The starting design is a 68-residue minibinder that lays its fourth strand alongside a strand of its target, a luciferase-like domain-containing protein from Actinomycetes. The binding effects and structures described here all come from computation, and none has been measured.

Target sequence: MRGPRSLAVSGDVADGTLLAEPVTPAYVRQALTHIAPSRPHRLVAYNIASVHDDPAAARAAVRPALEVVGEPDWRPHITPLLFHDELVSLRSRCDSPREFARALPDEWVGQLAVAGTPRQARSRLADLFDAGVSSAVLAPVGSDCLASLNSLAAVL

Starting binder: MIEVGPNVTLKLILFEKDGYYTIELEVETPTGIIYFIFKFPYTTVDREEFLKEAEKFQKRAEEILKKR

Predicted structure:
């Protein structure tokens, strides 16, 4: 699935920046250094999301969306991470992006997506706002949108 | 726990683009703006069905936010 760059979110970055998933607090801080805005800057951060009382279920649900994060084009997203070298090494040992996504430690999955319990998701959102995000965009996985609304609303 | 009280506002945005009907729920909170984005591929719903789902979605979102 390509990350959602909705028209409404695009309108919010008319005088700002939209960051495609995965967006971590470390990536936000690094991006702001490179952007070096001279005035207030709106930063929109997109992440794949899954919220569930069982954090393992939440993280399992987002793994397919993380197949691409080990690929070279995603390196700017990964370089700021403390586990950057380990992630690159893991990808090199996998024969495919799908194998890579299945092999990710759960802890990394929870950092590369907003995926966990409501409390974990709230904490992740707070970290993103503290890093300089103006708008956090959550794109749930799954086909049942009302069920996704119910689970995501627990974050509020 | 983030307190979502009288300073929380809700705005529903509906549009079509790139083979999807999209619902965006914008939630303004004191700490930041959160968007929930929901996409419905054209292969799964037509426009009339999408608008019916969006109406259910709006009512459910209003119920959830009022109970906080």
């Amino acid at each position: 699935m390509r990350g959602p760059r909705s028209l409404a979110v695009s309108g919010d970055v008319a005088d700002g920046t939209l960051l495609a998933e995965p967006v971590t607090p470390a990536y936000v801080r690094q991006a702001l250094t490179h952007i070096a805005p001279s005035r207030p800057h709106r930063l929109v951060a997109y992440n794949i999301a899954s919220v569930h009382d069982d954090p393992a279920a939440a993280r399992a649900a987002v793994r397919p969306a993380l197949e691409v994060v080990g690929e070279p084009d995603w390196r700017p997203h990964i370089t700021p991470l403390l586990f950057h070298d380990e992630l690159v090494s893991l990808r090199s040992r996998c024969d495919s992006p799908r194998e890579f996504a299945r092999a990710l430690p759960d802890e990394w999955v929870g950092q590369l997506a907003v995926a966990g319990t409501p409390r974990q998701a709230r904490s992740r959102l707070a970290d993103l706002f503290d890093a300089g995000v103006s708008s956090a965009v959550l794109a749930p996985v799954g086909s049942d949108c009302l069920a996704s609304l119910n689970s995501l609303a627990a974050v509020l | 726990m983030i307190e979502v009280g009288p300073n929380v506002t809700l705005k529903l945005i509906l549009f079509e683009k790139d083979g999807y009907y999209t619902i965006e729920l914008e939630v303004e909170t004191p700490t930041g703006i959160i968007y929930f984005i929901f996409k419905f591929p054209y292969t799964t719903v037509d426009r009339e069905e999408f608008l019916k789902e969006a109406e259910k979605f709006q009512k459910r979102a209003e119920e959830i936010l009022k109970k906080r």

The binder's I33, Y35 and I37 form backbone hydrogen bonds along the target's S134 to L138. Beside them, its F36, F38 and F40, together with its helix, cover a largely hydrophobic stretch of the target from C145 to L156. Every edit below is to the binder.

The first mutant is F15Y/I33T. F15, on strand 2, has no steady target contact, while I33 pairs with the target's S134 and A136 and rests on S135. Carrying these edits, the binder is predicted to bind more strongly than the starting design, and both are kept. The contacts at these positions stay the same, so they don't explain the gain, though threonine may suit its serine neighbours.

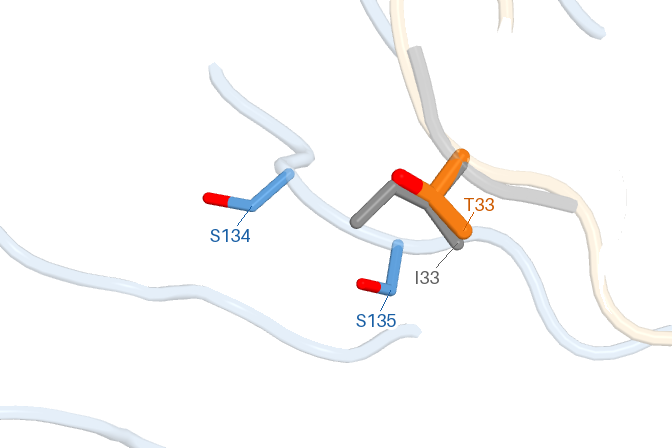
I33T beside the target's S134 and S135, with the old side chain gray, the new one orange and target residues blue. Each close-up shows one of several predicted models, with close polar atoms joined by dashes; the text follows the consensus of the predictions, so the two can differ.

Next is E26K/R68K. E26, on strand 3, doesn't engage the target, and the terminal R68 hydrogen-bonds to the backbone of the target's L156. This variant is expected to bind on par with the best design so far, which stays in place. Neither lysine makes a steady contact, suggesting that the terminal hydrogen bond is worth little here.

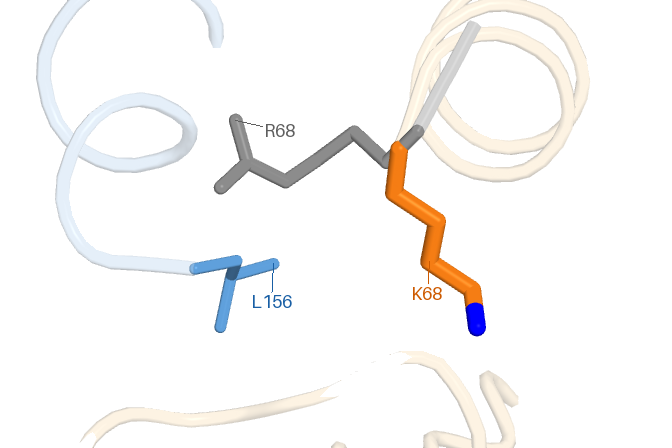
R68K near the target's L156.

I2L/F36L/F40A changes three hydrophobic residues. I2 touches the target's R122, L125 and F129, F36 sits on its L138, L152 and L156, and F40 meets its C145. The predicted result is a far weaker binder. L36 keeps those partners and adds V155, but L2 and A40 lose touch and the pose shifts. Losing hydrophobic cover in two places is a plausible cause.

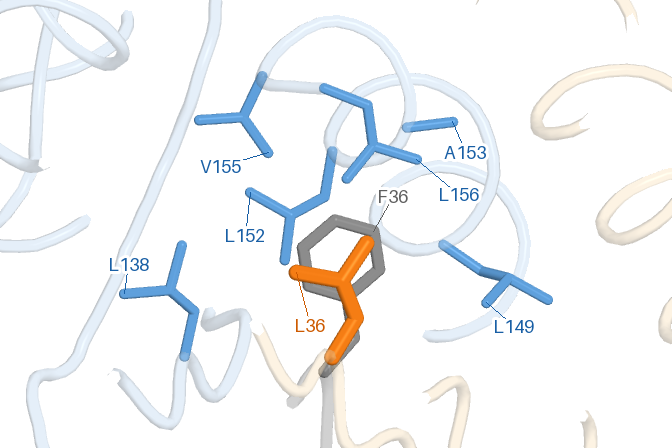
F36L among the target's L138, L152, V155 and L156.

E26K/I37E swaps the charge at the noncontacting position 26 and replaces I37, which lies on the target's V137 and pairs with L138. Under these edits, predicted affinity barely moves, and neither is kept. K26 stays clear, and E37 preserves both interactions, probably because strand pairing relies on the backbone and glutamate's carbon stem can still lean on valine.

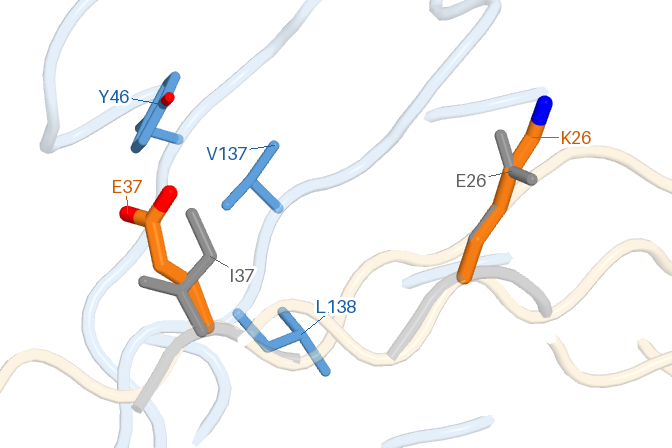
I37E/E26K with the target's Y46, V137 and L138.

In Y35M/F40L, the tyrosine being replaced covers the target's S135 and V137, and the phenylalanine touches its C145. Introduced into the best design so far, the pair produces a loss in predicted binding. L40 still reaches C145, while M35 keeps the strand pairing and V137 but gives up S135. The flat tyrosine ring may cover this strand better than a flexible methionine.

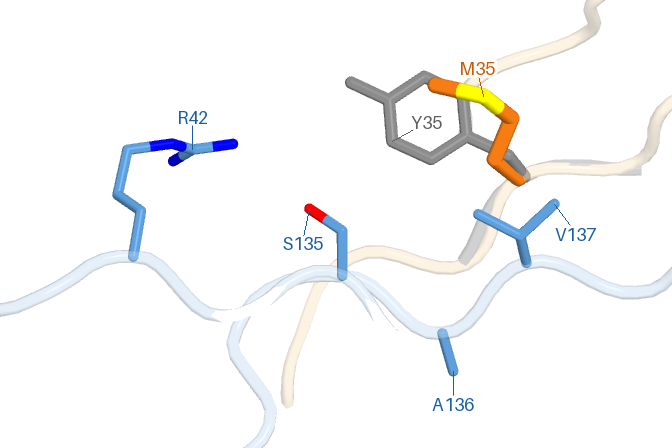
Y35M with the target's S135, A136 and V137.

E3R/F38I/F40I alters the noncontacting E3 and two rings on strand 4. F38 lies against the target's P140, C145, S148, L149 and L152, and F40 against its C145. With these edits the binder is predicted to be stronger, and it becomes the best design so far. R3 makes no steady contact, I38 retains P140, L149 and L152, and I40 moves to L146. The binder's I23 now reaches the target's L149 too. Compact, strand-favoring isoleucines may let the sheet settle closer.

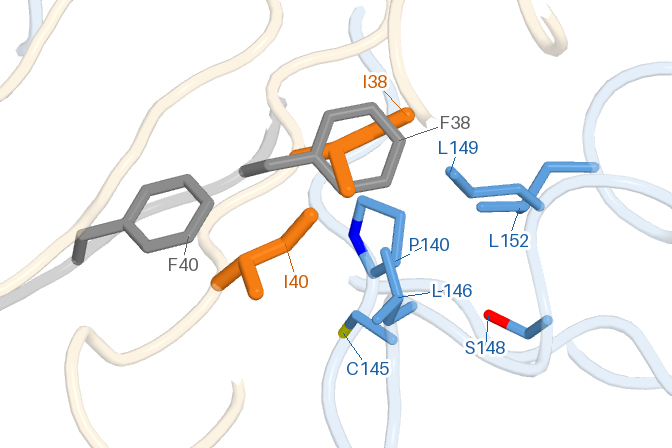
F38I/F40I against the target's P140, C145, L146, L149 and L152.

K17E/F57H/I64L involves K17, which has no steady contact, and two helix residues. F57 sits on the target's L149, L152 and A153, and I64 on its A153 and L156. This variant is expected to bind far more weakly. The pose shifts, and E17 forms salt bridges with the target's R2 and R5, but H57 loses L152 and L64 loses L156. The new charge pairs apparently cannot make up for poorer hydrophobic packing.

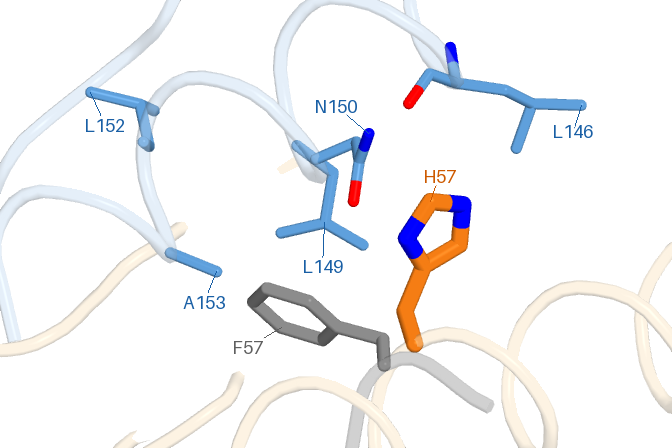
F57H with the target's L146, L149, N150, L152 and A153.

In E26K/R60A/I64N, E26 starts without a steady partner, R60 rests on the target's A153, and I64 on its A153 and L156. The model calls this a stronger binder, and all three edits carry forward. K26 grazes the target's D12, and A60 only brushes its N150 and A153. N64 stays on L156 and hydrogen-bonds to the backbone of A153, which may satisfy an exposed carbonyl at the helix end. The binder's I13, Y15 and E24 also pick up the target's S6 to A8. No single edit can be given the credit.

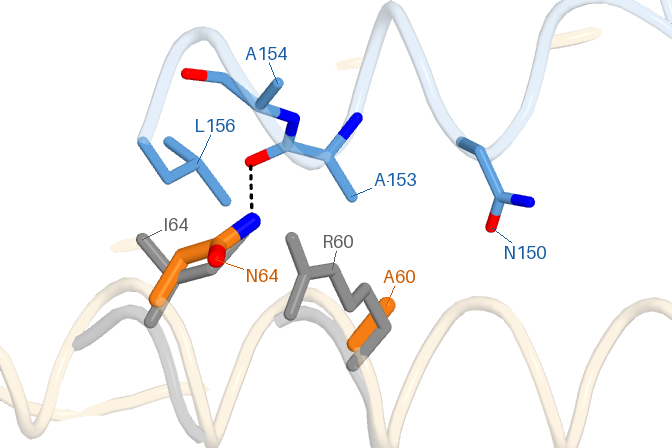
I64N/R60A beside the target's N150, A153, A154 and L156.

Y35M/F36W/A60V comes next. Y35 by now touches the target's A8, V9, S135 and V137 and hydrogen-bonds to A8 and D12. F36 covers the target's L138, L152, V155 and L156, and A60 skims its N150 and A153. Under these edits, computed affinity falls. V60 rests on A153 and W36 trades L156 for P140, while M35 keeps only V137 and the strand pairing. Methionine has no hydroxyl for tyrosine's hydrogen bonds, a likely contributor.

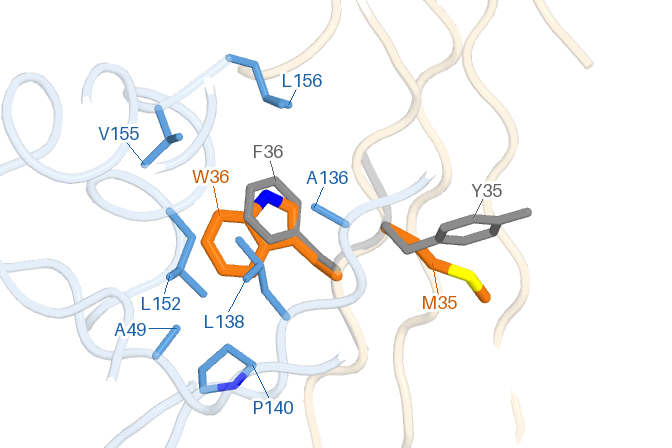
Y35M/F36W with the target's A136, L138, P140, L152, V155 and L156.

I37E/N64L replaces I37, now against the target's S6, Y46 and V137, and N64, which bonds to its A153 and touches L156. Introduced into the best design so far, they produce a large predicted loss. E37 hydrogen-bonds to S6 but leaves Y46, and L64 lies on N150 and A153, without the hydrogen bond or L156. Since I37E was tolerated earlier, position 64 is the likelier cause, although I37 had fewer partners then.

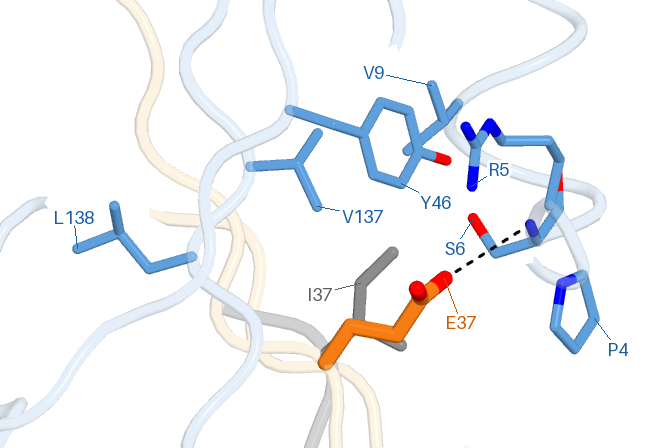
I37E near the target's S6, Y46, V137 and L138.

K17E/F57H/R68K changes the noncontacting K17, F57 on the target's L149, L152 and A153, and R68, which touches and bonds to its L156. Carrying these, the binder is predicted to be far weaker. E17 finds no partner, and K68 keeps the hydrogen bond but sits near the target's like-charged R122. H57 bonds to the backbone of L149 yet loses L152, suggesting that a polar ring fits this greasy patch poorly.

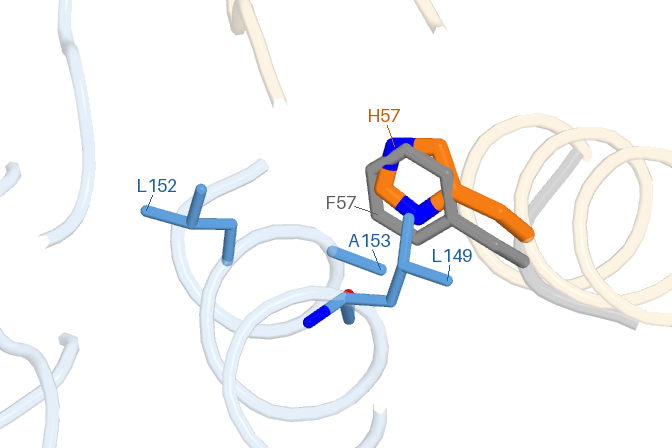
F57H against the target's L149, L152 and A153.

I38F/I40F restores the original rings where I38 touches the target's P140, L149 and L152 and I40 touches its L146. The variant is expected to show much weaker binding. F38 keeps the same partners and F40 adds C145 and L149, but the binder's I34, F36 and V45 lose the target's L125, V155 and L146, respectively. The extra bulk may hold neighbouring residues off the surface.

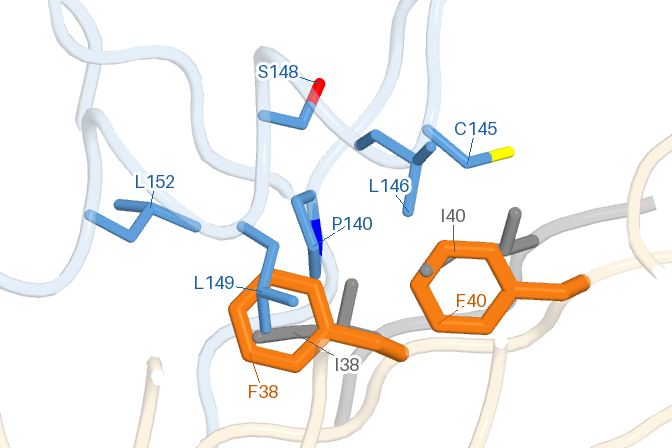
I38F/I40F with the target's P140, C145, L146, L149 and L152.

E24V/Y35R/F57L edits three contact points. E24 hydrogen-bonds along the target's S6 to A8, Y35 spans from its A8 and D12 to its strand, and F57 covers its L149, L152 and A153. The prediction is a weaker binder. V24 loses contact, R35 retains only V137 and the strand pairing, and L57 no longer reaches L152. Any of these losses could contribute.

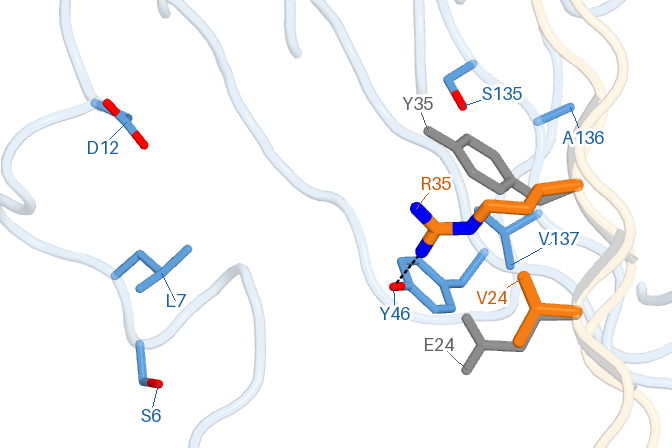
Y35R/E24V near the target's S6, L7, D12, S135 and V137.

E28L/F57H pairs an edit at the noncontacting E28, on strand 3, with another at F57, over the target's L149, L152 and A153. Under these edits, predicted affinity drops steeply. L28 stays off the target, and H57 holds only L149. With different companion edits and the same result, histidine at 57 looks like the common cause.

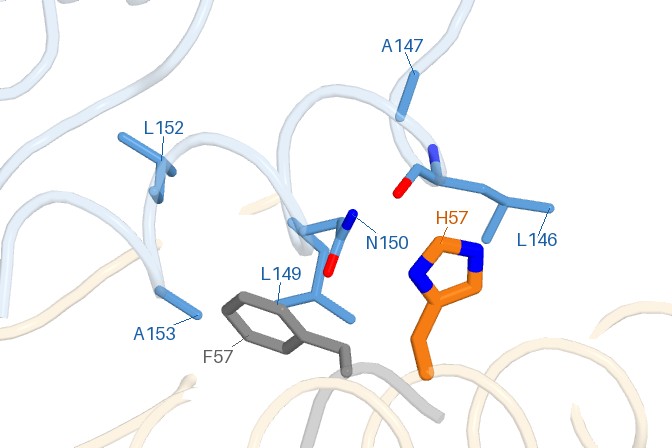
F57H with the target's L149, N150, L152 and A153.

K17E/I38F again changes the noncontacting K17, along with I38 on the target's P140, L149 and L152. Introduced into the best design so far, the pair produces a large loss in modelled binding. Neither position changes partners, though the binder's E24 loses the target's L7 and its R68 loses the bond to L156. The contacts explain little; crowding by F38 is possible, but K17E may share the blame.

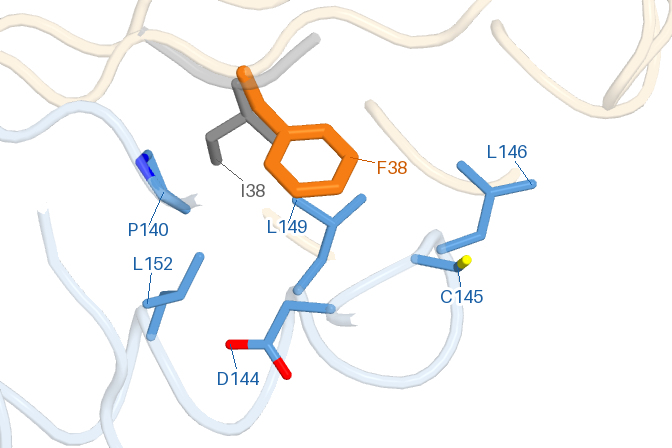
I38F among the target's P140, C145, L146, L149 and L152.

In Y15F/E24K/F36M, Y15 starts on the target's L7, E24 along its S6 to A8, and F36 on its L138, L152, V155 and L156. With these edits the binder is predicted to be about as strong as the best design so far, which stands. F15 and K24 make no steady contact, while M36 keeps all of phenylalanine's partners. The contacts around S6 to A8 therefore seem dispensable, pointing to positions 35 or 57 for the loss with E24V/Y35R/F57L.

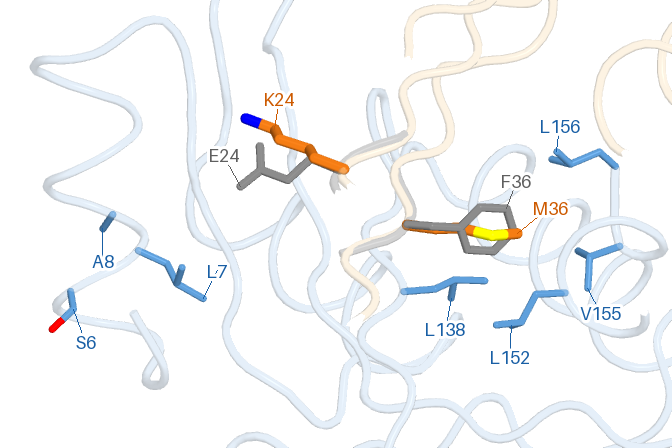
F36M/E24K with the target's S6, L7, A8, L138, L152 and L156.

The best design overall is the one reached with E26K/R60A/I64N. It carries E3R/F15Y/E26K/I33T/F38I/F40I/R60A/I64N and is predicted to bind far better than the start, with a confidently modelled interface.

Final binder: MIRVGPNVTLKLILYEKDGYYTIELKVETPTGTIYFIIKIPYTTVDREEFLKEAEKFQKAAEENLKKR

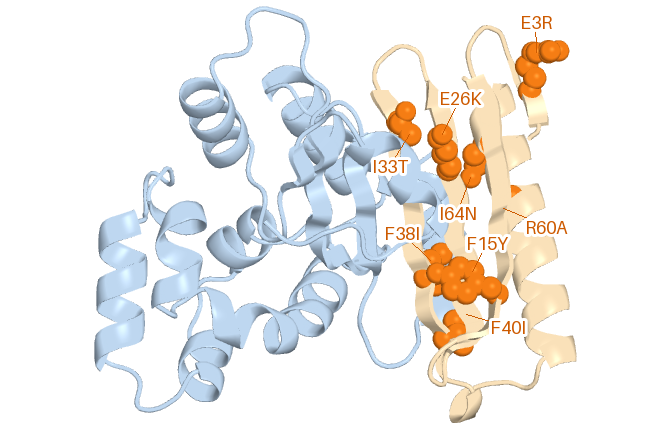
The final complex, with the target pale blue, the binder pale orange and side chains that differ from the start as orange spheres.

Against this target, the predictions favor a strand that pairs with S134 to L138 through binder positions 33 to 37, with tyrosine at 35 covering the target's S135 and V137. Beside it, the hydrophobic surface from the target's L146 to L156 is best met by phenylalanine or methionine at 36, compact isoleucines at 38 and 40, and phenylalanine at 57, reaching the target's L152. At the helix end, they favor alanine at 60 with an asparagine at 64 that can bond to the target's backbone.

They disfavor histidine at 57, leucine at 64, a return to rings at 38 and 40, and methionine or arginine at 35, although each was tried only alongside other edits. Extra polar contacts with the target's N-terminal end appear to count for less than a close fit over its leucines.